# Antibody recognition of a lipocalin-like protein

The target, a lipocalin-like domain-containing protein from Actinomycetes: MTIVGEWDVLIKTPIGSLVVTYAFSPDEDGLRGTATLNGETMSLRDISVDGDTVTWQQSVTKPMRLNLEFDVIVTGDQLNGHSRAGRLPRSKVTGTRRG

The starting antibody Fv: VH: QVQLVQSGAEVKKPGSSVKVSCKASGYTFTTDTTHWVRQAPGQGLEWIGYIFLADGDAEYNQKFKDKATITADESTNTAYMELSSLRSEDTAVYYCARVEFFRFYWGQGTLVTVSS VL: DIQMTQSPSTLSASVGDRVTITCSASSSVLFLHWYQQKPGKAPKLLIYTASNLESGVPARFSGSGSGTEFTLTISSLQPDDFATYYCHQSSSAPWTFGQGTKVEVK

The target site comprised a Pro14–Ile15 loop between strands bearing Leu10, Lys12, Thr13 and Gly16 to Val19, together with Pro63, Met64, Leu66 and a loop from Arg87 to Pro89. Antibody residues are marked HC (heavy chain) or LC (light chain) and numbered sequentially along each chain. All complexes were modelled, and every binding outcome was predicted from them rather than measured. Each trial was compared with the reference, the best design up to that point.

## Trial 1. HC Thr31 and HC Phe52

With serine in place of HC Thr31 (CDR-H1) and proline in place of HC Phe52 (CDR-H2), predicted affinity fell. Neither this variant nor the starting design could be placed reliably on the target, so contacts offered no explanation.

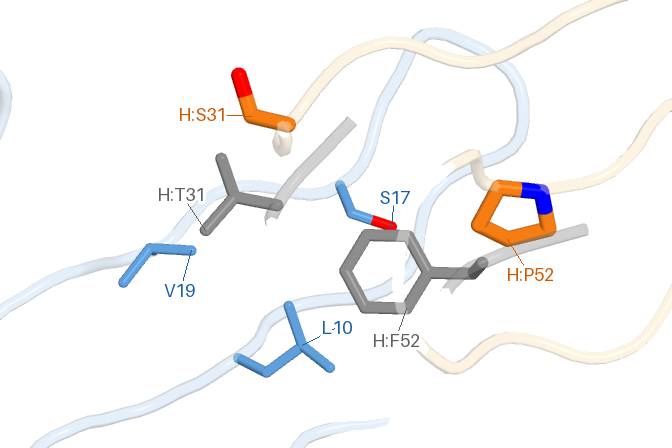
HC Ser31 and HC Pro52 with target Leu10, Ser17 and Val19, showing old side chains in gray, new ones in orange and target residues in blue. These views use one predicted model apiece and draw its polar contacts as dashes; the description keeps to bonds found in a majority of the models.

## Trial 2. HC Tyr50 and HC Phe102

Glutamate in place of HC Tyr50 (CDR-H2) and alanine in place of HC Phe102 (CDR-H3) lowered predicted affinity. Both removed aromatic rings, possibly a cost against a largely nonpolar site, but the binding geometry remained uncertain.

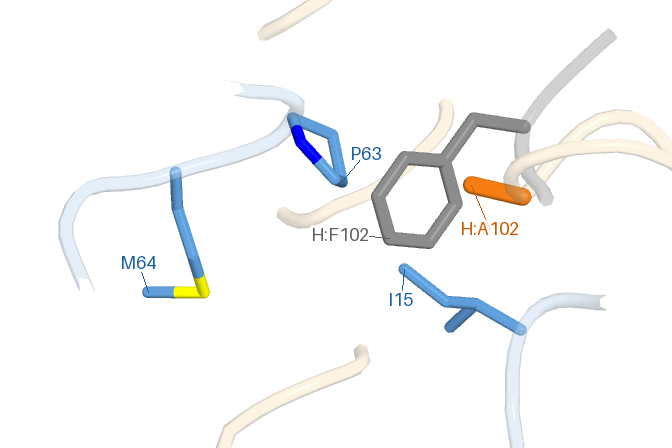
Alanine in place of HC Phe102, with target Ile15, Pro63 and Met64.

## Trial 3. HC Tyr50 and HC Asp55

Tryptophan in place of HC Tyr50 was paired with serine in place of HC Asp55, and predicted affinity fell. CDR-H2 gained a larger ring and lost a negative charge, though no dependable complex showed which mattered.

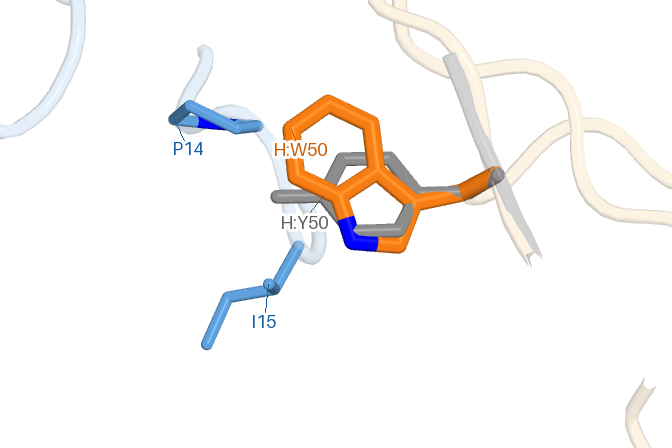
Tryptophan in place of HC Tyr50, with target Pro14 and Ile15 and the old binder overlaid on the new pose.

## Trial 4. HC Asp57 and LC Leu30

Leucine in place of HC Asp57 (CDR-H2) and tyrosine in place of LC Leu30 (CDR-L1) brought a fall in predicted affinity. The antibody's placement was still unresolved, leaving the cause unknown.

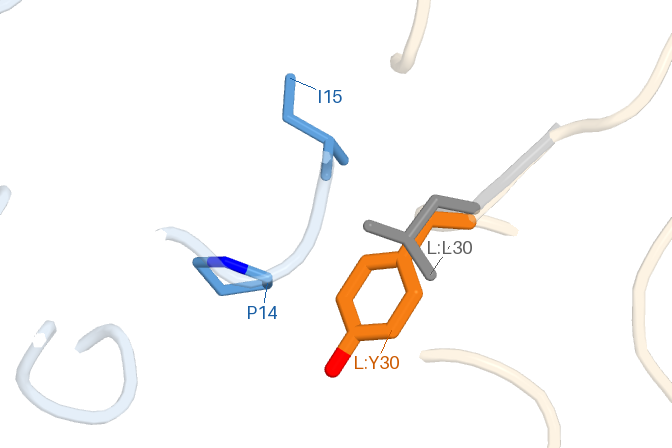
Tyrosine in place of LC Leu30, with target Pro14 and Ile15 and the old binder overlaid on the new pose.

## Trial 5. HC Asp55 and HC Asp57

With valine in place of HC Asp55 and leucine in place of HC Asp57, predicted affinity fell. Exchanging these CDR-H2 carboxylates for hydrocarbon produced no well-defined binding mode. The starting design remained the reference.

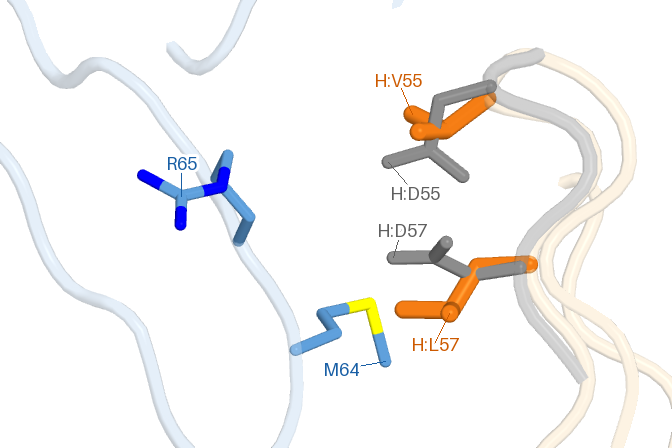
HC Val55 and HC Leu57 with target Met64 and Arg65, the old binder overlaid on the new pose.

## Trial 6. HC Tyr50 and LC Ser90

Isoleucine in place of HC Tyr50, combined with arginine in place of LC Ser90 (CDR-L3), lowered predicted affinity. The model was too uncertain to implicate either the lost ring or the added charge.

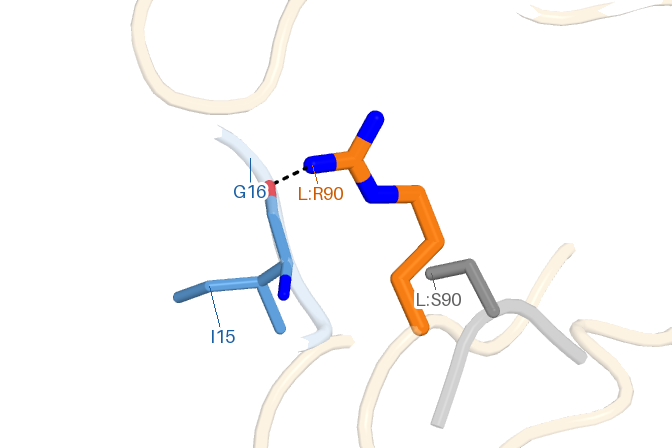
Arginine in place of LC Ser90, with target Ile15 and Gly16.

## Trial 7. HC Ala54 and HC Glu100

With valine in place of HC Ala54 (CDR-H2) and arginine in place of HC Glu100 (CDR-H3), predicted affinity rose. For the first time the antibody took a credible position on the target. HC Val54 lay against target Leu10, a natural pairing of branched hydrocarbons, whereas HC Arg100 only grazed target Ile15.

The valine contact plausibly helped, but so might removal of the glutamate, and there were no reliable earlier contacts for comparison. This design became the reference.

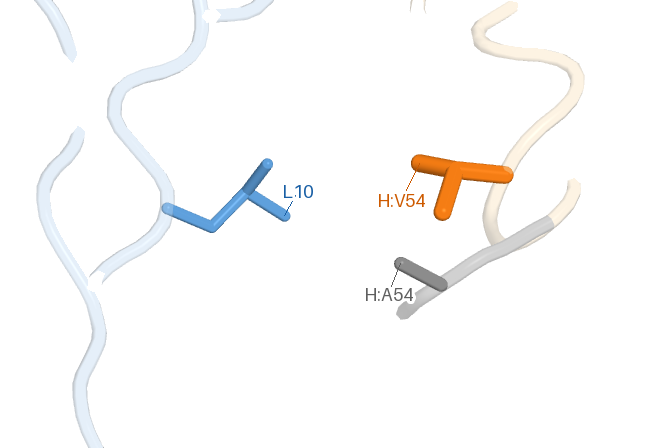
Valine in place of HC Ala54, with target Leu10.

## Trial 8. HC Arg100 and LC Ser91

Asparagine in place of HC Arg100 and aspartate in place of LC Ser91 (CDR-L3) raised predicted affinity. The asparagine, like the arginine, made only marginal contact with target Ile15. LC Ser91 had brushed target Leu88 and Pro89, while the aspartate rested properly against Leu88. Elsewhere, HC Phe102 and LC Phe31 lost their packing against target Ile15.

A fuller fit at target Leu88 may have outweighed those losses, although the two substitutions were not tested apart. Both were carried forward.

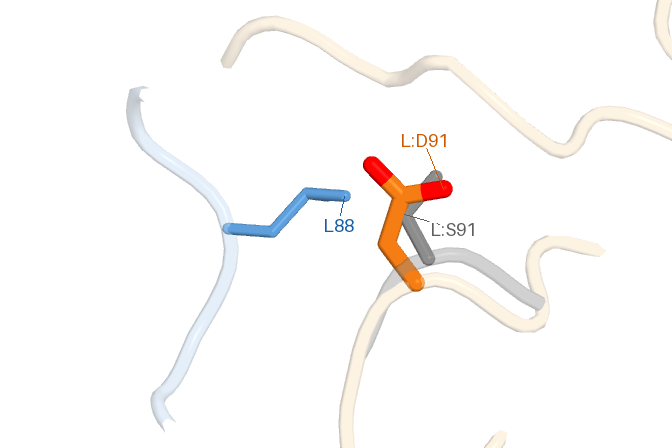
Aspartate in place of LC Ser91, with target Leu88.

## Trial 9. LC Leu30 and LC Phe31

CDR-L1 received isoleucine in place of LC Leu30 and arginine in place of LC Phe31, and predicted affinity fell. Both original residues had covered target Leu88, and the phenylalanine had also met target Met64. The isoleucine instead lay against target Arg87, and the arginine against target Ile15. Giving up nonpolar contacts while bringing a charge near a hydrophobic side chain probably accounted for the decline.

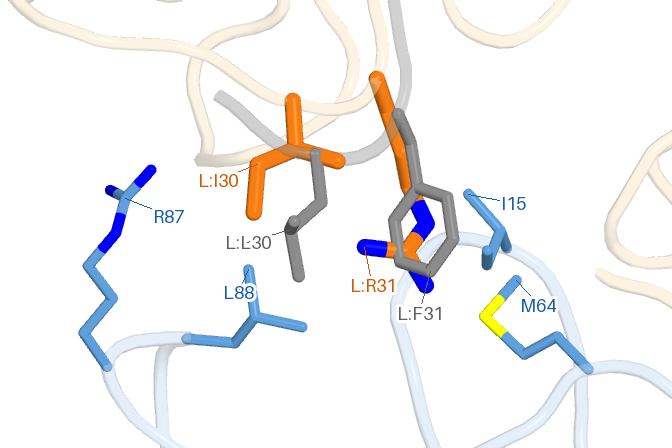
LC Ile30 and LC Arg31 with target Ile15, Met64, Arg87 and Leu88.

## Trial 10. HC Asp57 and LC Asp91

Serine in place of HC Asp57 and valine in place of LC Asp91 left predicted affinity essentially unchanged. The salt bridge from HC Asp57 to target Lys12 became a hydrogen bond. LC Val91 kept the packing against target Leu88, and LC Phe31 regained target Ile15.

The Leu88 contact therefore did not seem to require a charge. Either both substitutions were tolerated, or better packing offset a weaker polar interaction. Neither was kept.

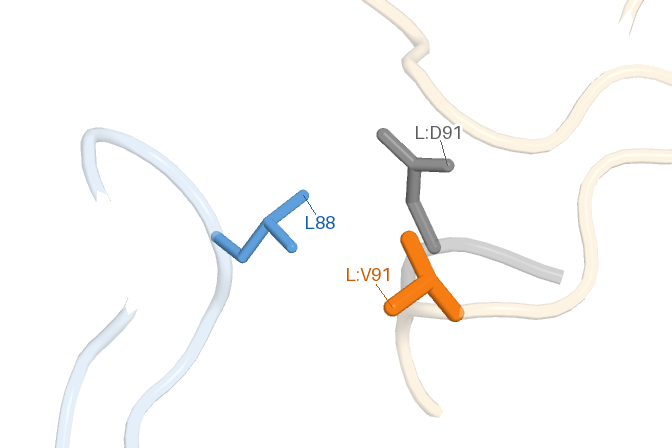
Valine in place of LC Asp91, with target Leu88.

## Trial 11. HC Asp55 and HC Phe102

With asparagine in place of HC Asp55 and leucine in place of HC Phe102, predicted affinity fell sharply. In the reference, the aspartate formed a salt bridge with target Lys12 and the phenylalanine lay against target Pro63. The variant could no longer be positioned with confidence. Asparagine preserved the shape without the charge, and leucine the hydrophobicity without the flat ring, so either loss could have been responsible.

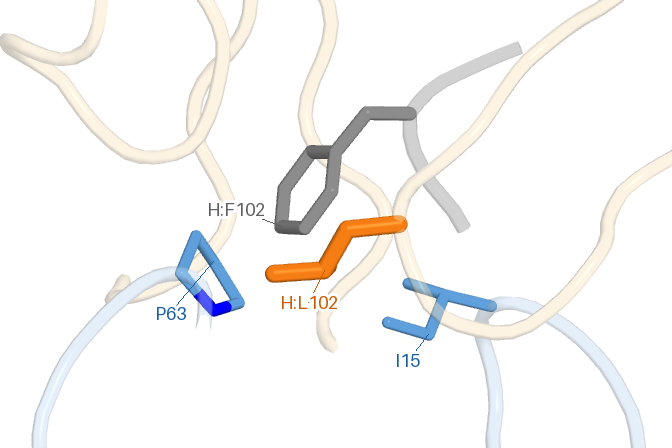
Leucine in place of HC Phe102, with target Ile15 and Pro63.

## Trial 12. HC Thr33 and HC Phe52

Alanine in place of HC Thr33 (CDR-H1) and glycine in place of HC Phe52 lowered predicted affinity. The threonine had packed against target Pro14 and hydrogen-bonded to its backbone, whereas alanine merely skimmed target Thr13 to Gly16. The phenylalanine had covered target Lys12 and Thr13, but glycine scarcely reached Lys12. New packing between HC Tyr50 and that lysine apparently failed to make up for the missing hydroxyl and ring.

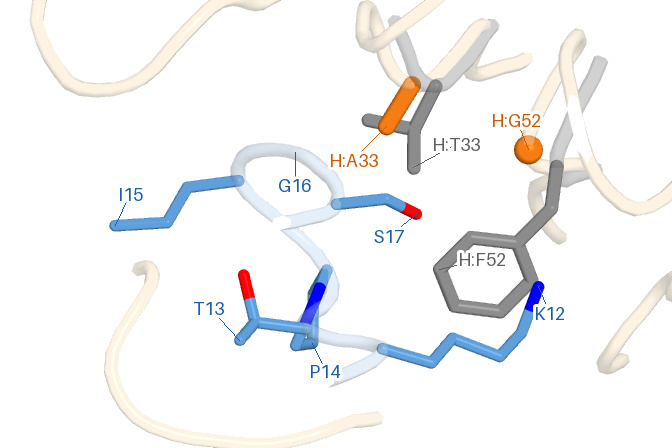
HC Ala33 and HC Gly52 with target Lys12 through Ser17.

## Trial 13. HC Asp55 and LC Leu30

Lysine in place of HC Asp55, together with phenylalanine in place of LC Leu30, produced a steep fall in predicted affinity. The original residues had engaged target Lys12 and Leu88, respectively, but the variant had no trustworthy binding mode. Charge reversal may have repelled Lys12, and the ring may have crowded Leu88. Every replacement of HC Asp55 had accompanied a fall, though always alongside another substitution. The trial 8 design remained the reference.

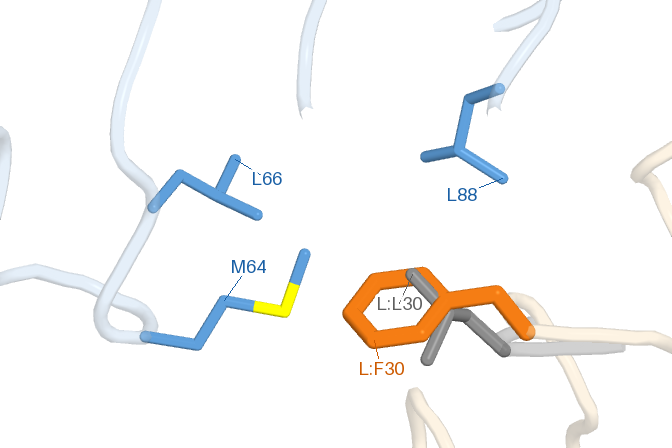
Phenylalanine in place of LC Leu30, with target Met64, Leu66 and Leu88.

## Trial 14. HC Phe29 and LC Thr49

With serine in place of HC Phe29 (CDR-H1) and leucine in place of LC Thr49 (CDR-L2), predicted affinity rose. The threonine had hardly reached target Met64, whereas the longer, nonpolar leucine settled against it. HC Phe102 and LC Phe31 also recovered their packing against target Ile15.

Neither residue at HC position 29 made a persistent target contact. The leucine thus offered the more direct explanation, although the serine could have acted through loop shape. Both entered the reference.

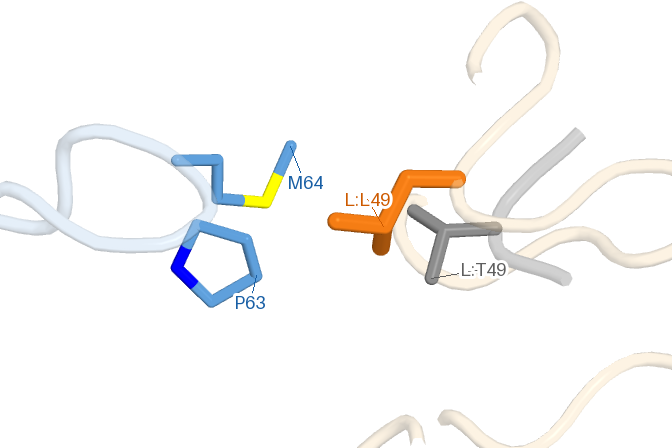
Leucine in place of LC Thr49, with target Pro63 and Met64.

## Trial 15. HC Tyr50 and HC Val99

Phenylalanine in place of HC Tyr50 and isoleucine in place of HC Val99 (CDR-H3) raised predicted affinity. Each kept its predecessor's target partner, Pro14 and Ile15 respectively. HC Val54 gained packing against target Lys12 and LC Trp95 against target Pro14, while LC Leu30 lost contact with target Met64.

Removing a hydroxyl and adding a carbon may together have improved the fit around the nonpolar loop. Unlike the earlier glutamate, tryptophan and isoleucine at HC position 50, which were tried in the starting background, phenylalanine closely preserved tyrosine's shape. Both substitutions were retained.

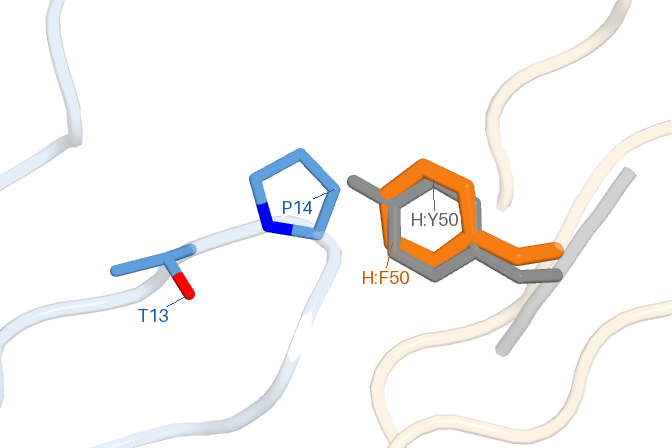
Phenylalanine in place of HC Tyr50, with target Thr13 and Pro14.

## The resulting design and the site's preferences

The best design overall came from trial 15: VH: QVQLVQSGAEVKKPGSSVKVSCKASGYTSTTDTTHWVRQAPGQGLEWIGFIFLVDGDAEYNQKFKDKATITADESTNTAYMELSSLRSEDTAVYYCARINFFRFYWGQGTLVTVSS VL: DIQMTQSPSTLSASVGDRVTITCSASSSVLFLHWYQQKPGKAPKLLIYLASNLESGVPARFSGSGSGTEFTLTISSLQPDDFATYYCHQSDSAPWTFGQGTKVEVK

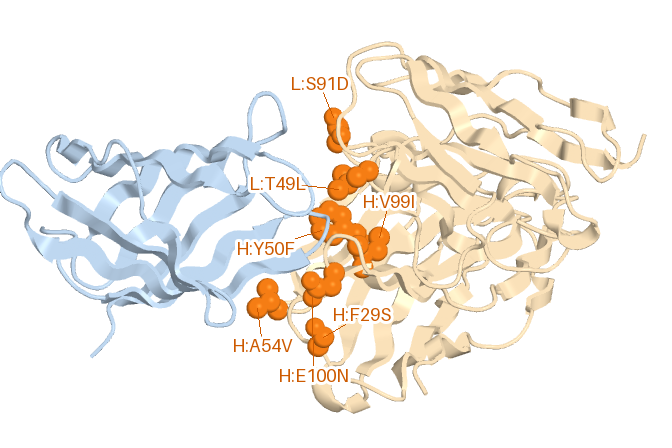
The whole final complex, with the target pale blue, the binder pale orange and side chains that differ from the start as orange spheres.

This design carried HC Ser29, Phe50, Val54, Ile99 and Asn100, with LC Leu49 and Asp91. Its predicted affinity stood far above that of the start, and its interface was modelled with confidence. Because substitutions came in pairs, preferences at single positions remained inferences.

The predictions favored a nonpolar enclosure for target Pro14 and Ile15, built from HC Phe50, Ile99, Phe101 and Phe102 and LC Phe31 and Trp95. Polar groups secured the target backbone: HC Thr33 and His35 hydrogen-bonded to Pro14, while the main chains of HC Phe101 and Thr31 paired with Ile15 and Ser17, respectively.

Around target Lys12, they favored carboxylates at HC positions 55 and 57, although serine appeared tolerable at 57. The ring of HC Phe52 lay alongside, and the compact HC Val54 extended the contact to target Leu10. On the light chain, LC Leu49 suited target Pro63 and Met64, while LC Leu30, LC Phe31 and either aspartate or valine at LC position 91 suited target Leu88. Small LC serines 28 and 92 met target Arg87 and Pro89, respectively.

The predictions disfavored designs that neutralized or reversed the charge of HC Asp55, trimmed HC Thr33, removed the rings of HC Phe52 or Phe102, or put charge or extra bulk into the nonpolar pair at LC positions 30 and 31.